Client: How can an antibody cover the greasy helical surface of Marinomonas flagellar protein FliT while accommodating the charged side chains around it?

The target is: MFDMSHLTELSATLEQSVIEKDIEKIQLLCEENDRFILTIQPLENPVDNGKVKRFILLHQAATQLIRDVHAEMQKQLYQTNKTRKGVSKYKGVKNAE

The starting Fv is: VH: QVQLQESGPGLVKPSETLSLTCTVSGFSIKYEDWHWVRQAPGKGLEWLGVITSNGNTNYNTPFTSRLTISVDTSKNQFSLKLSSVTAADTAVYYCARAEVFYLAHWGQGTLVTVSS VL: EIVLTQSPDFQSVTPKEKVTITCRASQSVVDYLHWYQQKPDQSPKLLIKHASESMSGIPSRFSGSGSGTDFTLTINSLEAEDAATYYCQQSDSYPYTFGQGTKLEIK

Computed backbone of the complex, before any changes:
């Protein structure tokens, strides 16, 4: 259920996690918050809508940070895998000969 | 220990482009929001703009046609270019790192004078 | 865009006195209002974030309060080293804006 006090808590937690660059925590928070965001409806109070707007912007920035980090990790994993397969292929060729 | 250092020409001729660089040390420039703020002599602080961690920019309204903020991750630097300057652009220019919503770290500032 | 109006523009104060600086926003900034101190020929220094949260290493005599449109920076028992110009700044929306500043001098 949507709740402004819950939004405030989520905003503060996500902001601190982004400041600390705690990638695993940010990812977990973004996954949970994706579901919460689907429950958000337009509010009549401009102050509360301002808080929702800030939270959504923070969530978008956090999501993009996670995407960028994951892309870099995938690149590093591919290079490690290529090195590992190269060594394994060399040993396999030697043994087959 | 995060440190920011502005550098660039201290004197720029009217109608030319003001170009400044902020060198970041003790911290990676990646995944951060980087701001420029200026202060005309004897005046208050004026926010110029930001380049966010995903490369998006937001510029203060008077500067949207003249201002460019960019990042060079290989040099751990970000920069400001302000075109078509006049005497009104004479100011101390500060670079700053945001902790999301507030400017937590500031450079020492560099004076740029616009004069023929 | 959001205009921040500080009061007073200037104040000359005696050490040990309590000083109150106000910042009024032209529309609600929620708690995205931050306070900076700038001493002559120095860079601004962040004191208070999110209206009331003191930065690490800031003397306890500095405190902030308020939300929405009305904000206050308080200095309890002013010290001579607190002579500076103080600015509020909002980050509720782009463009970010600063108040015009409040200059404090020590008698």
């Amino acid at each position: 259920m949507f709740d402004m006090s819950h939004l405030t808590e989520l905003s503060a937690t996500l902001e601190q996690s982004v400041i600390e660059k705690d990638i695993e925590k940010i990812q977990l928070l973004c996954e949970e918050n994706d579901r919460f965001i689907l429950t958000i409806q337009p509010l009549e109070n401009p102050v509360d809508n301002g808080k929702v707007k800030r939270f959504i912007l923070l969530h978008q920035a956090a999501t993009q940070l996670i995407r960028d980090v994951h892309a870099e990790m995938q690149k590093q994993l591919y290079q490690t895998n290529k090195t590992r397969k190269g060594v394994s292929k060399y040993k396999g060729v030697k043994n087959a000969e | 220990q995060v440190q920011l250092q502005e550098s660039g020409p201290g004197l720029v001729k009217p109608s030319e482009t003001l170009s400044l660089t902020c060198t970041v040390s003790g911290f990676s420039i990646k995944y951060e929001d980087w701001h420029w703020v200026r202060q005309a002599p004897g005046k208050g602080l004026e926010w110029l703009g930001v380049i966010t961690s995903n490369g998006n920019t937001n510029y203060n309204t008077p500067f949207t046609s003249r201002l460019t903020i960019s990042v060079d991750t290989s040099k751990n630097q970000f920069s400001l270019k302000l075109s078509s300057v006049t005497a009104a652009d004479t100011a101390v220019y500060y670079c700053a790192r945001a902790e999301v919503f507030y400017l937590a770290h500031w450079g020492q500032g560099t004076l740029v004078t616009v004069s023929s | 865009e959001i205009v921040l109006t500080q009061s007073p523009d200037f104040q000359s104060v005696t050490p040990k006195e309590k000083v109150t600086i106000t910042c009024r926003a032209s529309q609600s900034v929620v708690d995205y209002l931050h306070w900076y101190q700038q001493k002559p020929d120095q860079s601004p220094k962040l004191l208070i974030k999110h209206a009331s949260e003191s930065m690490s290493g800031i003397p306890s005599r500095f405190s902030g309060s308020g939300s929405g449109t009305d904000f206050t920076l308080t200095i309890n028992s002013l010290e001579a080293e607190d002579a500076a110009t103080y600015y509020c700044q909002q980050s509720d929306s782009y463009p970010y804006t600063f108040g015009q500043g409040t200059k404090l001098e020590i008698k």

Consultant: Burying hydrocarbon generally helps, while burying an unpartnered charge is costly. All structures and effects here come from comparing computed models of the interface, with nothing measured. Numbering is sequential along each chain, rather than by an antibody scheme. Binder residues are marked VH or VL; the rest are FliT's. Each design is compared with the best so far, the parent sequence.

Client: What does VH Y31K/VL S91W do, in CDR-H1 and CDR-L3?

Consultant: It is predicted to weaken binding, so the start stays. VH Tyr31 lies against Leu65, Asp68 and Val69, its backbone hydrogen-bonding to Lys21, while the VL Ser91 backbone bonds to Arg54. The variant cannot be placed reliably, and neither mutation can be blamed alone.

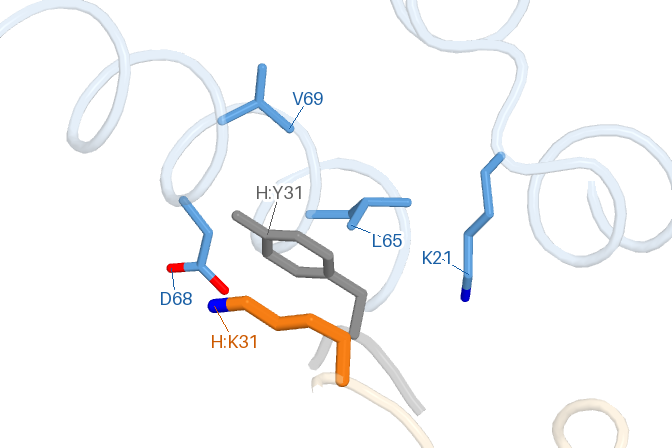
VH Y31K near Lys21, Leu65, Asp68 and Val69, with the old side chain gray, the new orange and FliT residues blue. Each close-up shows one of several predicted models, with close polar atoms joined by dashes; the text counts only contacts that most of the models share.

Client: And VH V100K, in CDR-H3?

Consultant: The modelled interaction gets much weaker. VH Val100 touches Glu15, Val18 and Ile19. Lysine yields no dependable structure, but its charge probably suits those two hydrophobic neighbors poorly.

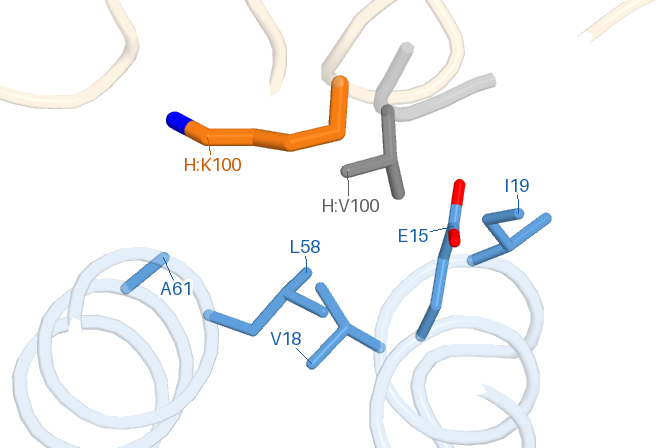
VH V100K near Glu15, Val18 and Ile19.

Client: What about VH E99D/F101W, in the same loop?

Consultant: This design is predicted to bind more tightly and becomes the parent sequence. The shorter VH Asp99 still touches Ile19. VH Trp101 keeps phenylalanine's contacts with Glu15 and Arg54 and adds a hydrogen bond to Glu15, which a phenyl ring cannot donate. That may help, though both mutations arrive together and the antibody shifts.

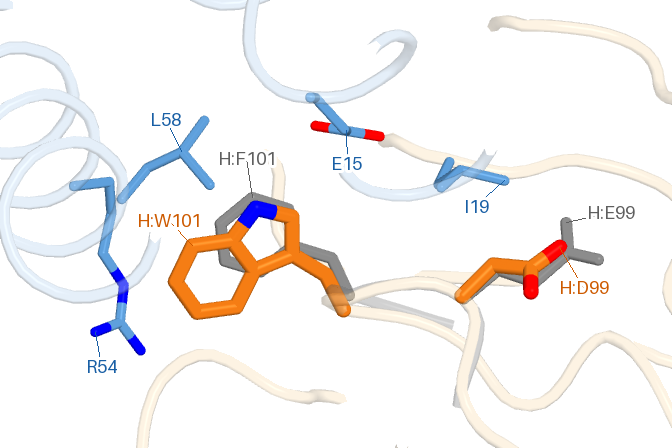
VH E99D/F101W near Glu15, Ile19 and Arg54.

Client: How does VH W101Y/VL Y32W fare, bringing in CDR-L1?

Consultant: It is predicted to destabilize the complex and is dropped. VH Tyr101 trades Glu15 and Arg54 for Leu57 and Leu58, bonding to the Leu57 backbone. VL Trp32 keeps Arg54 and adds Leu57. The antibody moves, and losses elsewhere, including the VH Tyr31 bond to Lys21, may outweigh the gains.

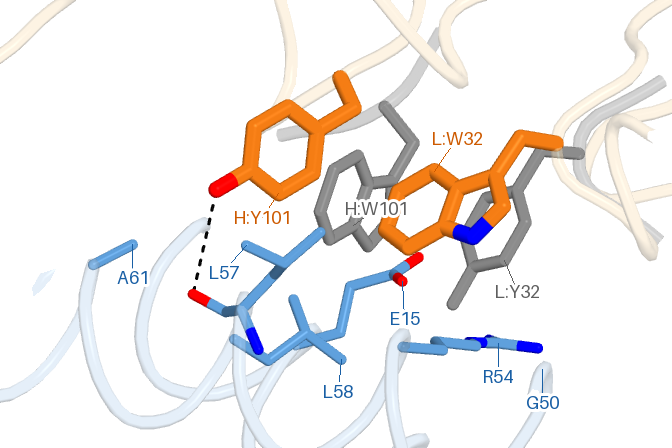
VH W101Y/VL Y32W near Glu15, Arg54, Leu57 and Leu58.

Client: What happens with VH V100L?

Consultant: It is predicted to strengthen binding and is carried forward. Leucine keeps Glu15 and Val18 and reaches Leu58, plausibly burying more hydrophobic surface. VH Trp101 leaves Glu15 for Leu57 and Leu58, while VH Tyr102 takes over hydrogen bonding to Glu15. The VH Tyr31 bond to Lys21 disappears here too, so it seems dispensable.

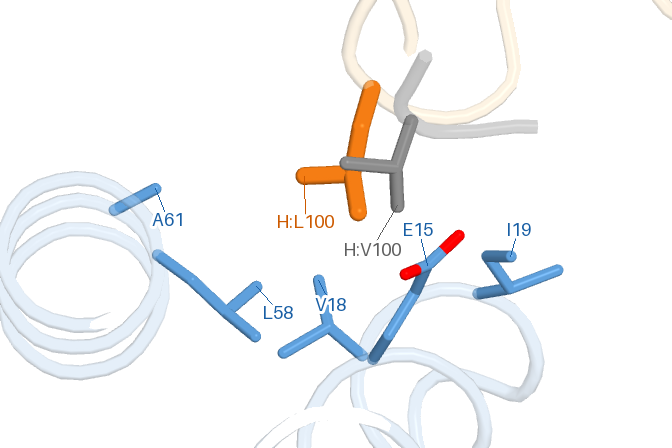
VH V100L near Glu15, Val18 and Leu58.

Client: And VH Y31L/R97G, in CDR-H1 and CDR-H3?

Consultant: The pair is predicted to destabilize the complex greatly. In the parent sequence, VH Tyr31 spans Lys21, Leu65, Asp68 and Val69, while VH Arg97 only grazes Ile19. No trustworthy arrangement emerges; leucine may cover less surface, or glycine may loosen the loop.

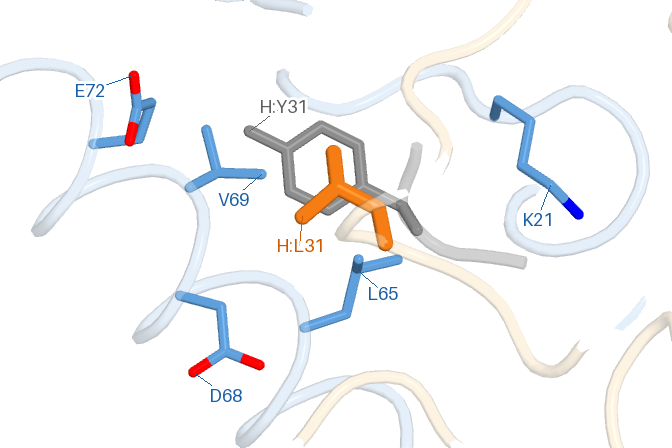
VH Y31L near Lys21, Leu65, Asp68 and Val69.

Client: What does VL D31Q do, in CDR-L1?

Consultant: It is predicted to bind far more weakly. VL Asp31 rests against Arg54 and forms a salt bridge with it. Glutamine's placement is uncertain, but a neutral amide cannot replace that charge pairing.

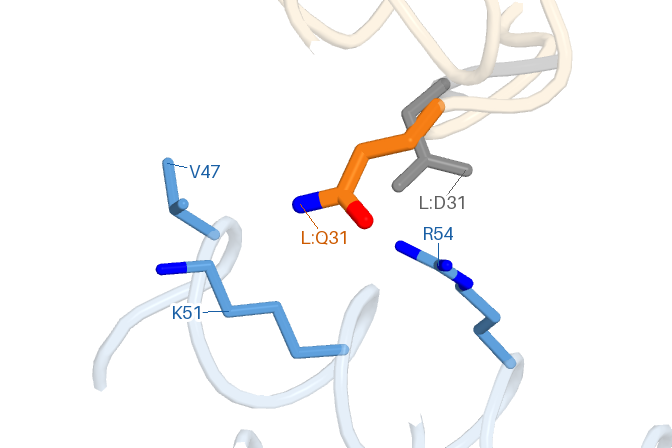
VL D31Q near Val47, Lys51 and Arg54.

Client: And VL D31I?

Consultant: Again the modelled interaction gets much weaker, with no reliable structure. Isoleucine offers Arg54 only hydrocarbon. Since polar and greasy replacements both suffer, the negative charge probably matters, and aspartate stays.

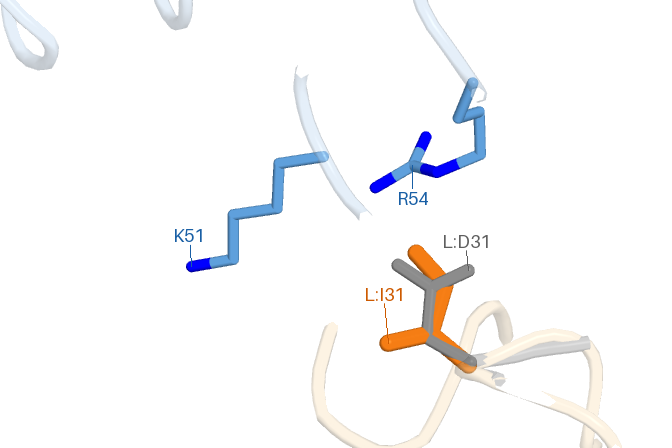
VL D31I overlaid on the parent's pose, near Lys51 and Arg54.

Client: What about VH E32W/W101I, in CDR-H1 and CDR-H3?

Consultant: It is predicted to weaken binding sharply. It removes both the VH Glu32 salt bridge to Lys21 and the VH Trp101 ring covering Leu57 and Leu58. Either loss could matter, and the new contacts cannot be assigned with confidence.

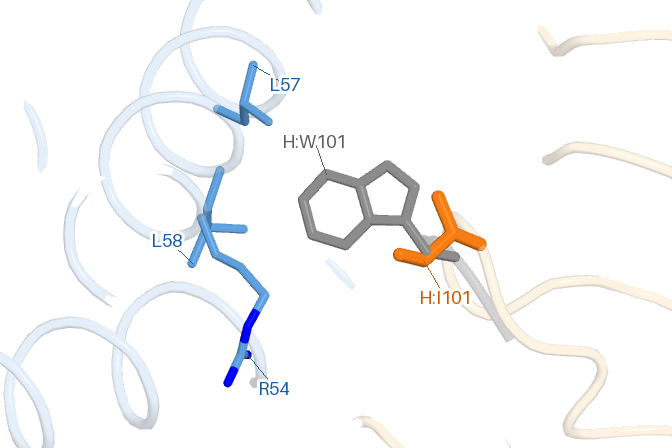
VH W101I overlaid on the parent's pose, near Arg54, Leu57 and Leu58.

Client: How about VH Y31F/VL Y32F?

Consultant: This is predicted to stabilize the complex, and both mutations join the parent sequence. VH Phe31 keeps Leu65, Asp68 and Val69, exchanging Lys21 for Glu72. VL Phe32 keeps Arg54 and gains Leu57. Rings without hydroxyls may sit more comfortably on these partly hydrophobic patches, though their separate contributions are unknown.

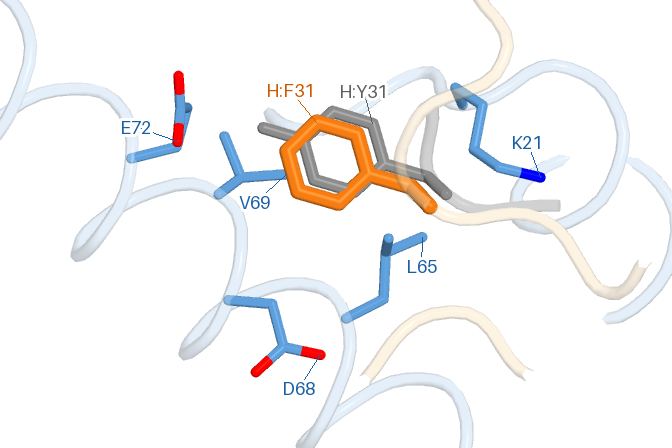
VH Y31F near Leu65, Asp68, Val69 and Glu72.

Client: What follows from VL E53D, in CDR-L2?

Consultant: Predicted binding is essentially unchanged, so glutamate stays. Both acids form a salt bridge with Arg54. The shorter one avoids sitting close to the like-charged Glu15, without evident benefit.

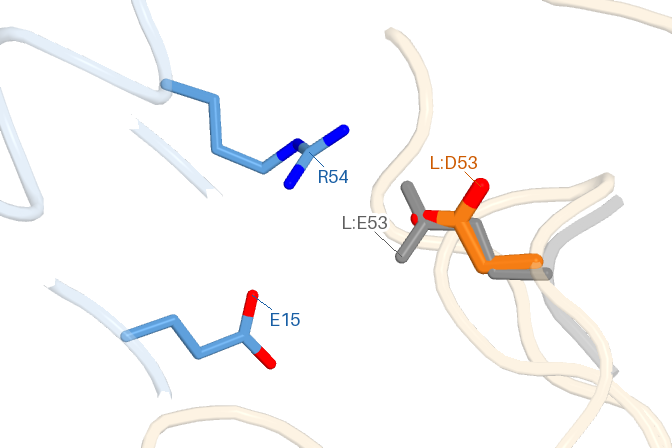
VL E53D near Glu15 and Arg54.

Client: And VH F31D?

Consultant: It is predicted to bind much more weakly. Aspartate gives up the ring's contacts with Leu65, Asp68, Val69 and Glu72 and merely brushes Lys21. The VH Lys30 salt bridge to Glu72 goes too. A small acid probably mismatches a patch that is both greasy and acidic.

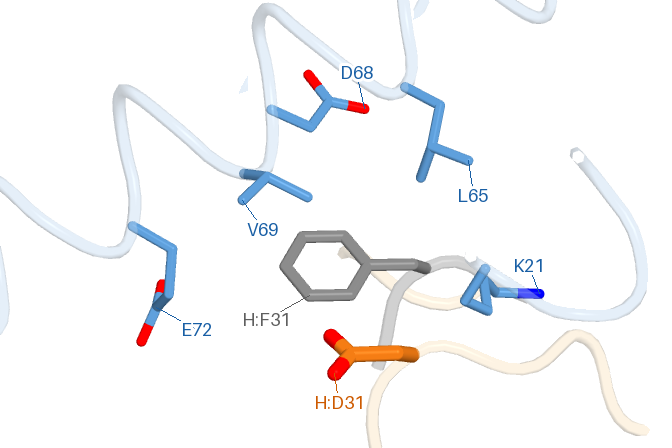
VH F31D near Lys21, Leu65, Asp68, Val69 and Glu72.

Client: What does VH D99N/VL H50I do, in CDR-H3 and CDR-L2?

Consultant: The modelled interaction gets far weaker. Yet VH Asn99 still meets Ile19 and VL Ile50 still meets Arg54, so direct contacts don't explain it. VH Arg97 now lies near Lys21, hinting that losing the acid leaves positive charges unbalanced.

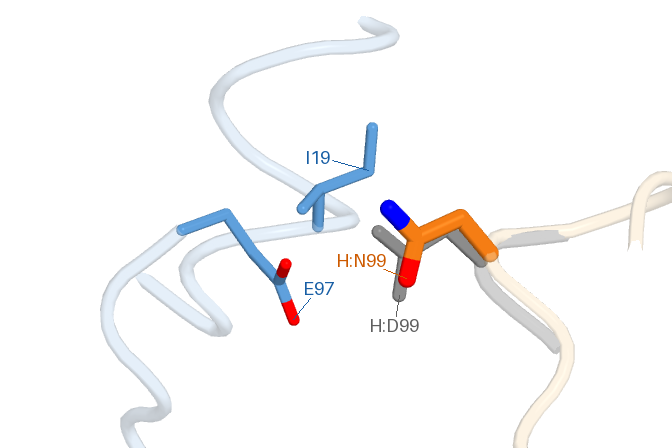
VH D99N with FliT's Ile19 and Glu97.

Client: And VH E32Y/S53T, in CDR-H1 and CDR-H2?

Consultant: The modelled interaction holds about steady, and the parent sequence is retained. VH Tyr32 replaces the Lys21 salt bridge with packing against that lysine and a hydrogen bond to the Ile19 backbone, possibly an even trade. VH Thr53, like serine, scarcely reaches Asp68.

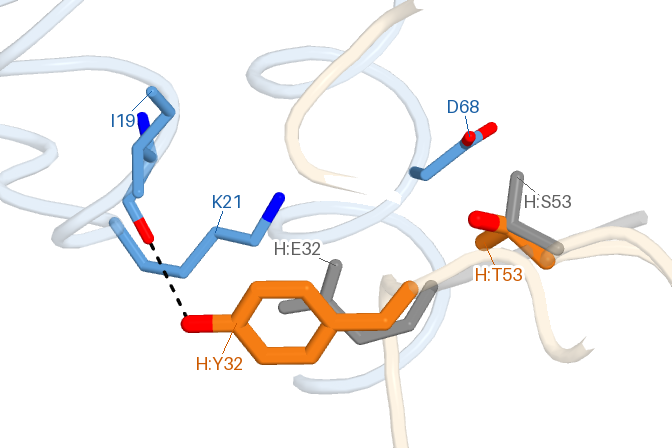
VH E32Y/S53T near Ile19, Lys21 and Asp68.

Client: What about VH W101F?

Consultant: It is predicted to weaken binding. The smaller ring keeps Leu57 but loses Leu58, and VL Asp31 no longer nestles against Arg54. This single mutation suggests that tryptophan's breadth is useful here.

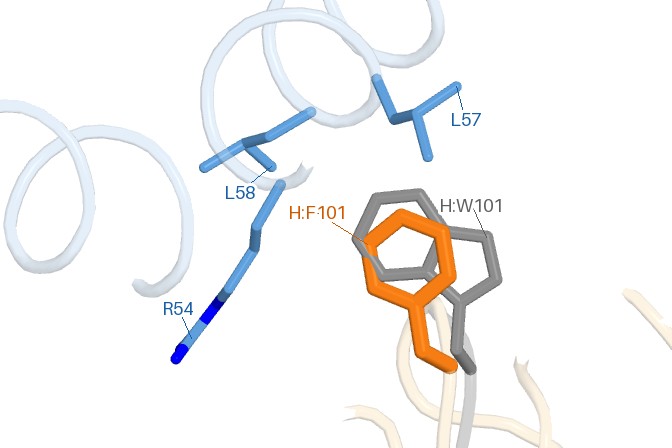
VH W101F near Arg54, Leu57 and Leu58.

Client: Which design ranks highest overall?

Consultant: The one carrying VH Y31F/E99D/V100L/F101W and VL Y32F. Its interface is confidently modelled, and it is predicted to bind far more tightly than the start.

Its sequence is: VH: QVQLQESGPGLVKPSETLSLTCTVSGFSIKFEDWHWVRQAPGKGLEWLGVITSNGNTNYNTPFTSRLTISVDTSKNQFSLKLSSVTAADTAVYYCARADLWYLAHWGQGTLVTVSS VL: EIVLTQSPDFQSVTPKEKVTITCRASQSVVDFLHWYQQKPDQSPKLLIKHASESMSGIPSRFSGSGSGTDFTLTINSLEAEDAATYYCQQSDSYPYTFGQGTKLEIK

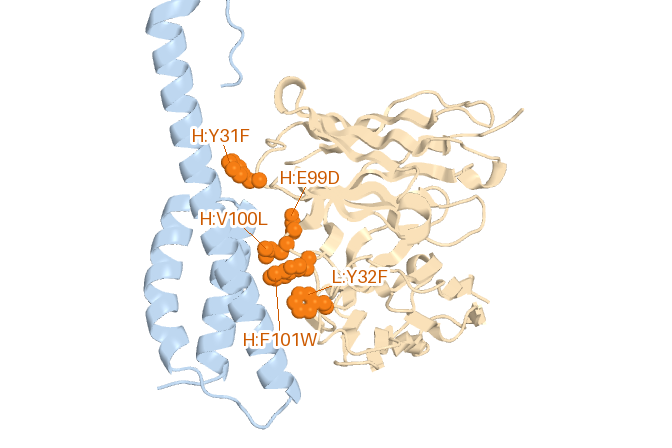
The whole final complex, with FliT pale blue, the binder pale orange and side chains that differ from the start as orange spheres.

Client: So what does this target want from a binder?

Consultant: The predictions favor hydrophobic cover bordered by matching charges. That means phenylalanine at VH 31 over Leu65 and Val69, leucine at VH 100 against Val18 and Leu58, and tryptophan at VH 101 across Leu57 and Leu58, with VL Phe32 alongside.

Around these, they favor aspartate at VL 31 and either acid at VL 53 for Arg54. VH Tyr102 and VL Lys49 partner Glu15, VH Lys30 partners Glu72, and Lys21 appears to accept glutamate or tyrosine at VH 32.

Avoid charge at VH 31, lysine at VH 100, a smaller side chain at VH 101 and neutral replacements at VL 31. Keeping VH Asp99 and VL His50 also looks prudent, although their effects are not separated.